The target is the CS domain of cytochrome b5 reductase 4 from Xenopus tropicalis.

Target sequence: ESHPWYDWFQTESLVTVAVYTKMKNVCSELVIVDHLENVLRGEIIIGDYSYLLHSELSHPVQKDIEVKVSATAGKIEIKMKKKEPVSWKSLG

Starting nanobody, numbered sequentially along the chain: QLQLVESGGGLVQAGGSMRLSCAASGTISGLMMGWHRQAPGKQRELVAKIDGDDADYDDSVKGRFTISRDNTKNTVYLQMNSLKVEDTAVYYCAAQPPYNILNSYWGQGTQVTVSS

Predicted starting complex, target first:
Amino acid sequence: ESHPWYDWFQTESLVTVAVYTKMKNVCSELVIVDHLENVLRGEIIIGDYSYLLHSELSHPVQKDIEVKVSATAGKIEIKMKKKEPVSWKSLG
Amino acid sequence: QLQLVESGGGLVQAGGSMRLSCAASGTISGLMMGWHRQAPGKQRELVAKIDGDDADYDDSVKGRFTISRDNTKNTVYLQMNSLKVEDTAVYYCAAQPPYNILNSYWGQGTQVTVSS
Repeated sequence: ESHPWYDWFQTESLVTVAVYTKMKNVCSELVIVDHLENVLRGEIIIGDYSYLLHSELSHPVQKDIEVKVSATAGKIEIKMKKKEPVSWKSLG
Repeated sequence: QLQLVESGGGLVQAGGSMRLSCAASGTISGLMMGWHRQAPGKQRELVAKIDGDDADYDDSVKGRFTISRDNTKNTVYLQMNSLKVEDTAVYYCAAQPPYNILNSYWGQGTQVTVSS
């Protein structure tokens, strides 16, 4: 069974963390239990496994986090709005 | 700190073939390995990944690209066949531990240009 793969990418105003699961029947419940302006923390449940998301972010983000699940692609996207429209050199 | 260095990119005619290599500075045997690409003006996208013996591909390259690894040489390959102009991009090698999925290592990239 393949572990999730992650990537991240950005626009001028958004940072997106993409998690690729490849599990076709995943109705993933991403639980983001706590975040500060510069920390992303959450938990992804895939089958019988729980994967912790933890990143000290390079730059601050706004409070609201959007989670989008693409069932056909087996992808979870965590979208965060930047506080400042700066280009990030790295996620964390 | 694991370092990844891509090589093998360049200019190729449409319909041609090219093999990319990714040399790691340390052991990769316990890591998931992958290739991403970023075309001008587009977001970076996962092209292929390999976890142990399990390879997965983006639909746009399935059947044309093959990812492989040689753990004894700490090297990952991307064999690209039947290349299209749309495959023009900077290709990046990446390595991720199977736990704590936000920790990854990235190479600096190698340019692939497919001309018609």

All structures and binding effects here were computed and would need checking by experiment.

D51E, N100D and L102N together appeared to improve predicted binding. In the binder's CDR2, the longer E51 kept the hydrogen bonds to target H3 and added packing against it. In CDR3, L102 had rested on target Y6, L53 and S55, whereas N102 used its polar character to hydrogen-bond with target S55 and the backbone of G92. Binder D100 made no lasting contact. No single mutation could be credited, and all three were carried into the incumbent, the best design so far.

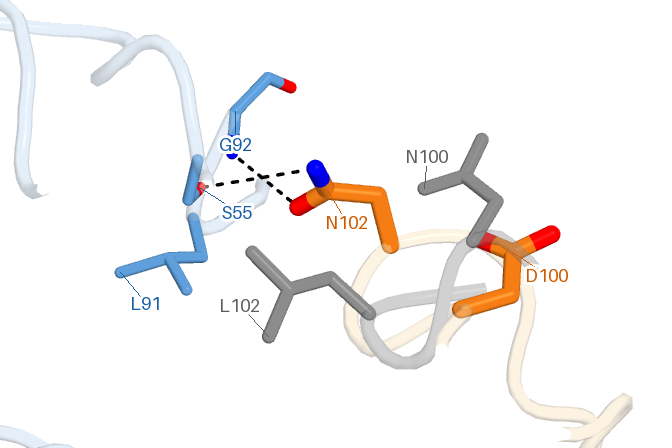
L102N and N100D near target S55, L91 and G92, with old side chains in gray overlaid on the new pose, new ones in orange and target residues in blue. Throughout, dashed lines are the polar contacts of just the one model drawn; the discussion ignores those that don't recur across predictions.

For L31Y with S104I, the computed verdict was slightly worse binding. Binder position 31, in CDR1, had no stable contact as either leucine or tyrosine. In CDR3, S104 had only grazed target Y6, and isoleucine merely brushed W5, Y6 and D7. These contacts did not explain the dip, and the incumbent stayed.

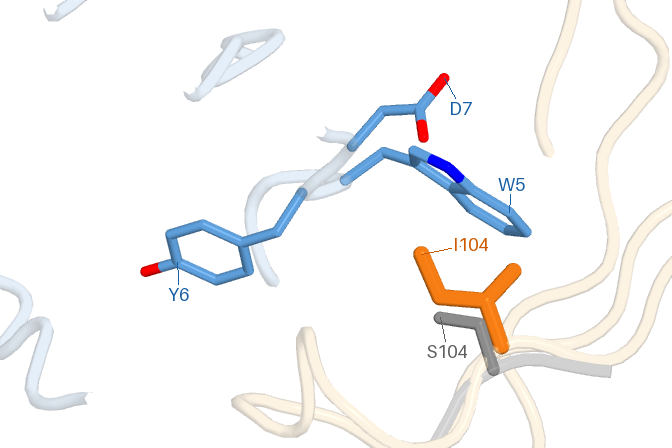
S104I beside target W5, Y6 and D7.

The A55P and S104I mutant was classed as about neutral for predicted affinity. Binder P55, in CDR2, came just within reach of target K22, and I104 again sat at the fringe. A new salt bridge from binder E45 to target K75 may have offset losses such as the hydrogen bond from binder N102 to target S55. The pair was not kept.

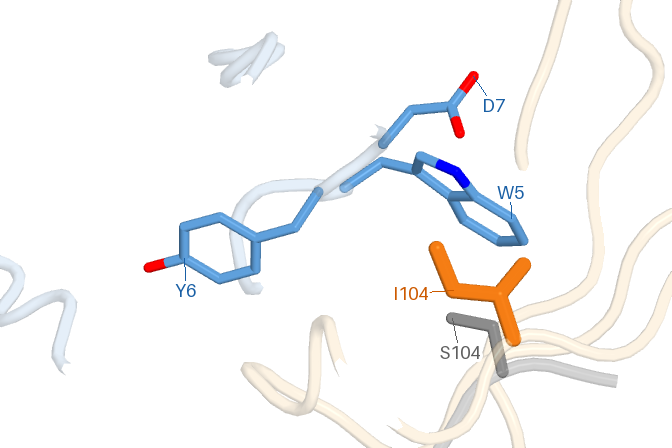
S104I with target W5, Y6 and D7 drawn alongside.

By the model's reckoning, the Y99G and N102F variant bound about as well as the incumbent. Glycine gave up the tyrosine's packing on target H3 and Y51. Binder F102 replaced two hydrogen bonds with packing against target S55, L91 and G92, suggesting that this patch could also accommodate a ring. The incumbent was unchanged.

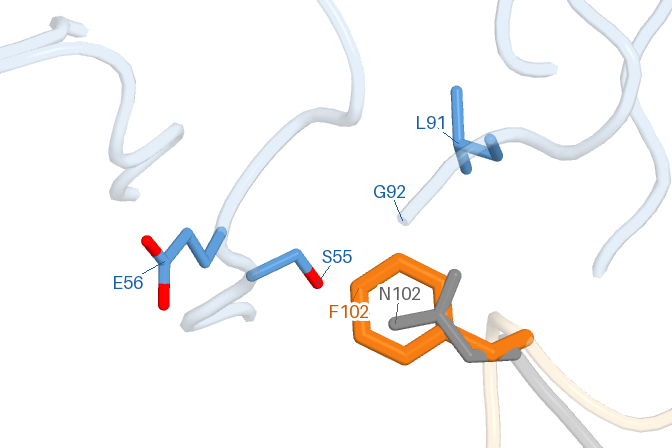
N102F among target S55, E56, L91 and G92.

K49V with A95V appeared to impair modelled binding and was dropped. In CDR2, K49 had hydrogen-bonded to target S2 and the backbone of H3 while lying against W5. Valine, short and nonpolar, kept only the W5 contact. Binder position 95 scarcely reached that tryptophan either way, so losing the lysine was the likelier cause.

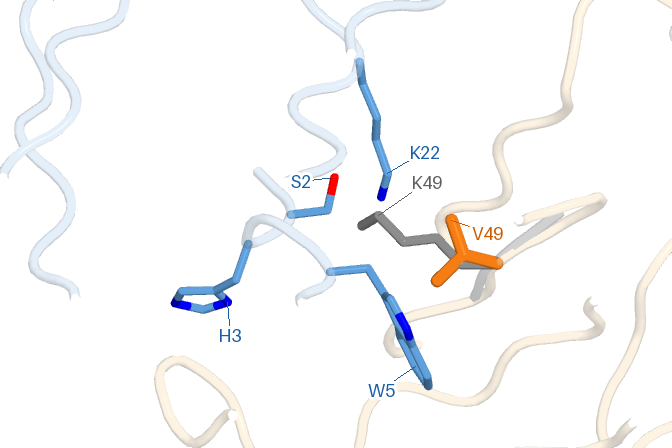
K49V near target S2, H3, W5 and K22.

The predicted verdict on K49S, Y57D and A94G was weaker binding. Binder S49 found a hydrogen bond to target K22 but lost the lysine's hold on S2, H3 and W5. At the base of CDR3, G94 lacked the methyl group that had met target W5, while binder position 57 stayed marginal. Either loss could have mattered, and the design was set aside.

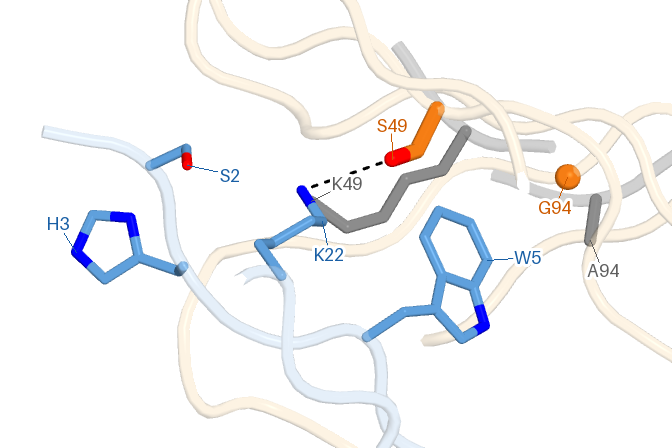
K49S and A94G with target S2, H3, W5 and K22.

The D53T and Y99G mutant was classed as affinity-enhancing in the prediction. Binder position 53, in CDR2, had no steady contact before or after, and G99 again shed the packing on target H3 and Y51. Binder D54 gained a hydrogen bond to the backbone of target E1. Since Y99G had been neutral alongside N102F, the gain seemed to depend on its companion mutation. This design became the incumbent.

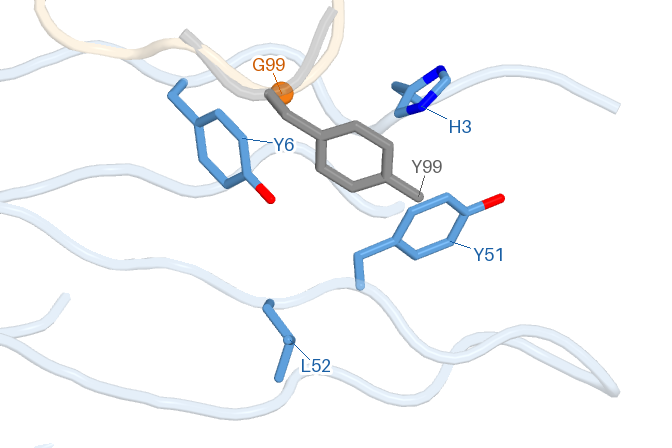
Y99G near target H3, Y6, Y51 and L52.

As modelled, the G99E, I101P and N102L variant was a weaker binder than the new incumbent. Binder I101 had covered a hydrophobic patch of target Y6, V17, L53 and L91, of which proline reached only Y6. Binder L102 traded the asparagine's hydrogen bonds for contact with target Y6 and L91, and E99 found no stable partner. Poorer coverage of the patch plausibly contributed, and none of the mutations was kept.

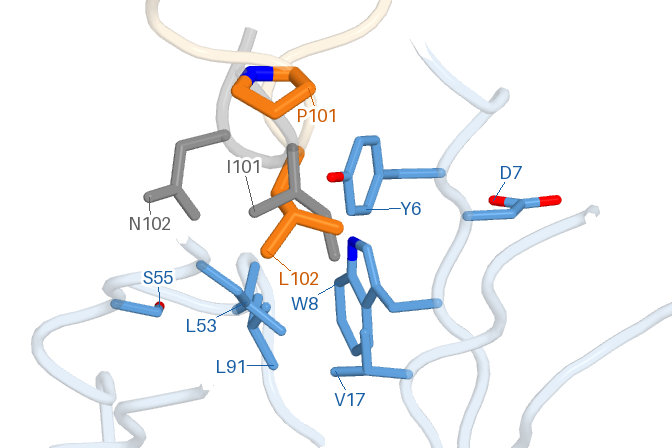
N102L and I101P with target Y6, V17, L53, S55 and L91.

G34W, A94V and I101M appeared to impair predicted binding severely and were discarded. In CDR1, the bulky W34 pressed on target W5, which glycine had hardly touched. Meanwhile, binder V94 and framework residue H36 both lost contact with W5, suggesting that added bulk had disturbed its seat. Binder M101 still covered much of the hydrophobic patch and seemed less to blame.

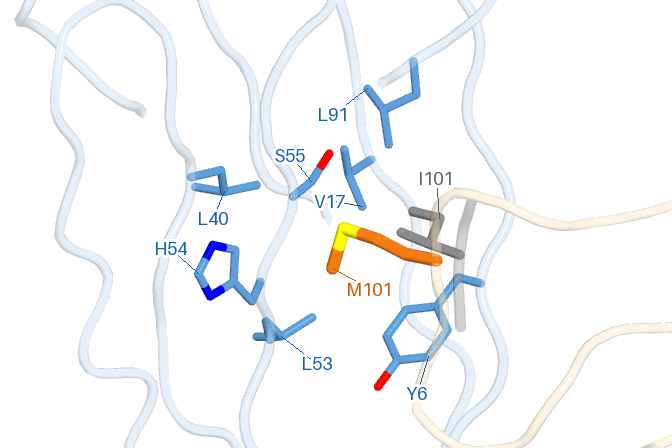
I101M among target Y6, V17, L53, S55 and L91.

For E51Y, G99E and I101A, the computed verdict was worse binding. Binder Y51 leaned on target H3 without the glutamate's hydrogen bonds, and the small A101 retained only target Y6 from the hydrophobic patch. Binder E99 did lie against target H3 and Y51, but apparently could not compensate. The incumbent held.

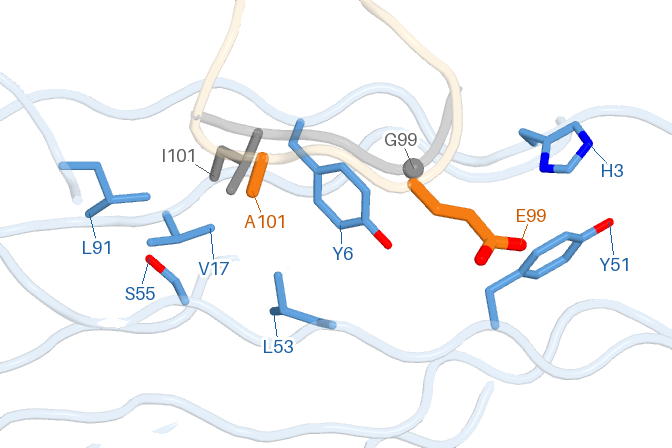
I101A and G99E with target H3, Y6, V17, Y51, L53 and L91.

The P97K and S104I mutant came out roughly neutral for predicted affinity and was not adopted. Neither proline nor lysine at CDR3 position 97 engaged the target, and binder I104 only skimmed target W5 through W8. A larger hydrophobic side chain seemed to have little to grip there.

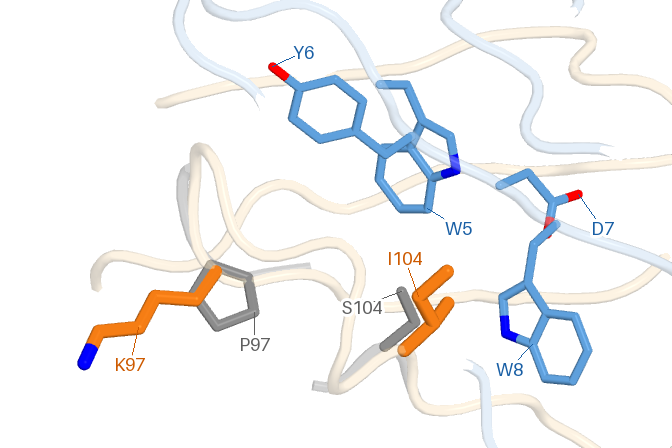
S104I and P97K with target W5, Y6, D7 and W8.

By the model's estimate, the M32S and G34E variant bound far more weakly than the incumbent. In CDR1, M32 had packed against target H3 and W5, whereas serine hardly reached W5. Binder E34 brought a charged side chain against that ring, and framework residues H36 and L46 lost their contacts with it. As with G34W, filling the space left by glycine may have dislodged the tryptophan, though the missing methionine could also have hurt. Both mutations were dropped.

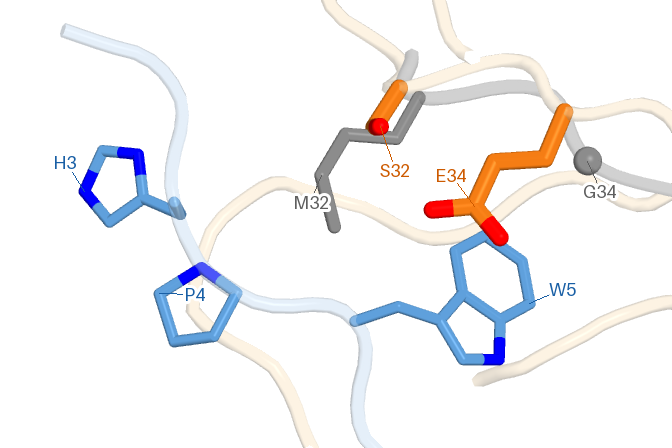
M32S and G34E beside target H3, P4 and W5.

E51Y, G99Y and N102F appeared to weaken computed binding greatly. Binder Y99 regained packing on target H3 and Y51 and hydrogen-bonded to H3. However, binder position 51 lost its hydrogen bonds to target H3, and position 102 lost those to target S55 and G92. N102F had been tolerated earlier, so the combination may have been the problem. The incumbent remained.

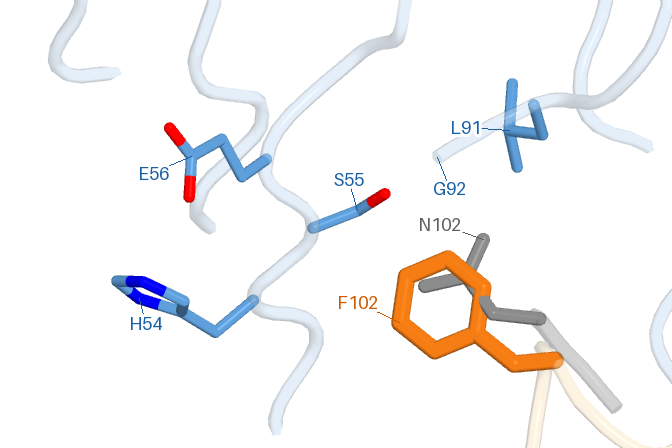
N102F near target H54, S55, E56, L91 and G92.

The modelled verdict on L31Y with A55P was slightly improved binding, and both joined the incumbent. Neither binder position held a steady target contact before or after, so the contacts offered no explanation. Proline might have stiffened CDR2, but neither mutation had brought a gain when paired with S104I.

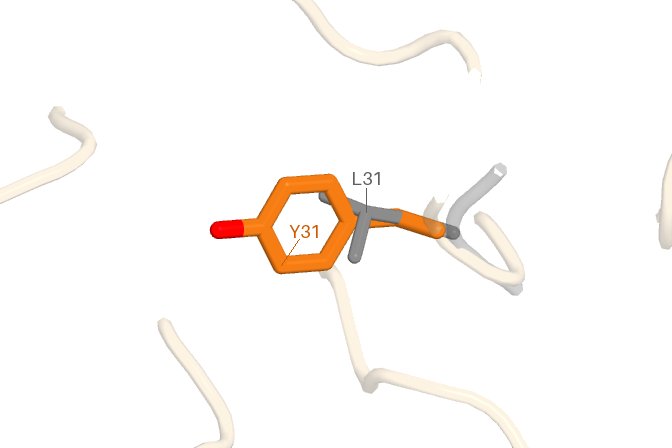
L31Y, with no target residue close enough to draw.

The E51Y, D54E and D58Y mutant was classed as about neutral in predicted affinity. Binder Y51 again gave up the hydrogen bonds to target H3. Two previously marginal CDR2 positions engaged, with E54 hydrogen-bonding to the backbone of target E1 and Y58 settling against target Y20. Those gains may have balanced the loss, but the incumbent was retained.

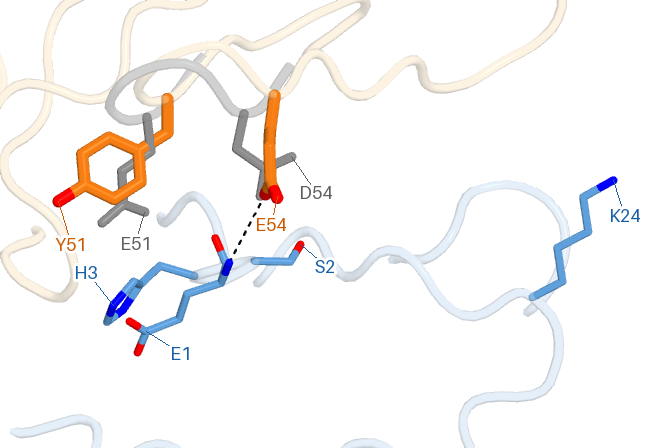
E51Y and D54E with target E1, S2, H3 and K24.

The best design overall carried L31Y, D51E, D53T, A55P, Y99G, N100D and L102N. It was predicted to bind far better than the starting nanobody, with moderate confidence in the modelled interface.

Final sequence: QLQLVESGGGLVQAGGSMRLSCAASGTISGYMMGWHRQAPGKQRELVAKIEGTDPDYDDSVKGRFTISRDNTKNTVYLQMNSLKVEDTAVYYCAAQPPGDINNSYWGQGTQVTVSS

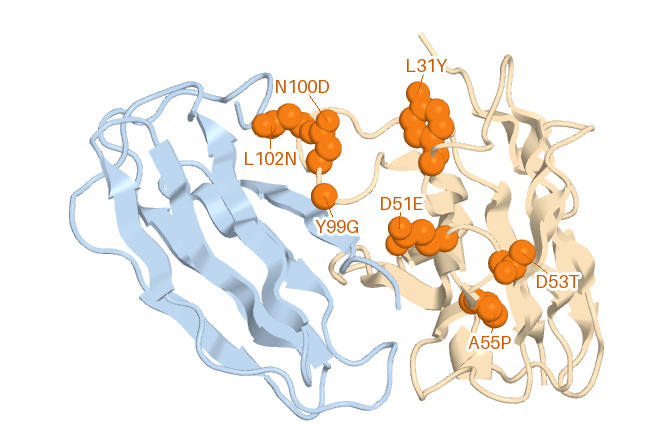
The whole final complex, with the target in pale blue, the binder in pale orange and side chains that differ from the start as orange spheres.

The predictions favored a snug seat for target W5, built from binder M32, H36, L46, K49, A94 and Q96, with glycine at 34 apparently leaving room for the ring. Target S2 and H3 suited long, hydrogen-bonding side chains, namely binder K49 and E51. In CDR3, the preferred residues were isoleucine at 101, against target Y6, V17 and L91, and asparagine at 102, bonding to target S55 and G92, although phenylalanine was tolerated once. Binder R44, E45 and D59 added salt bridges to target D7, K75 and K22, respectively.

Because the mutations came in groups, these preferences remained inferences. The predictions argued against enlarging binder position 34, shortening K49 or replacing I101, and against tyrosine at 51 without compensating contacts nearby.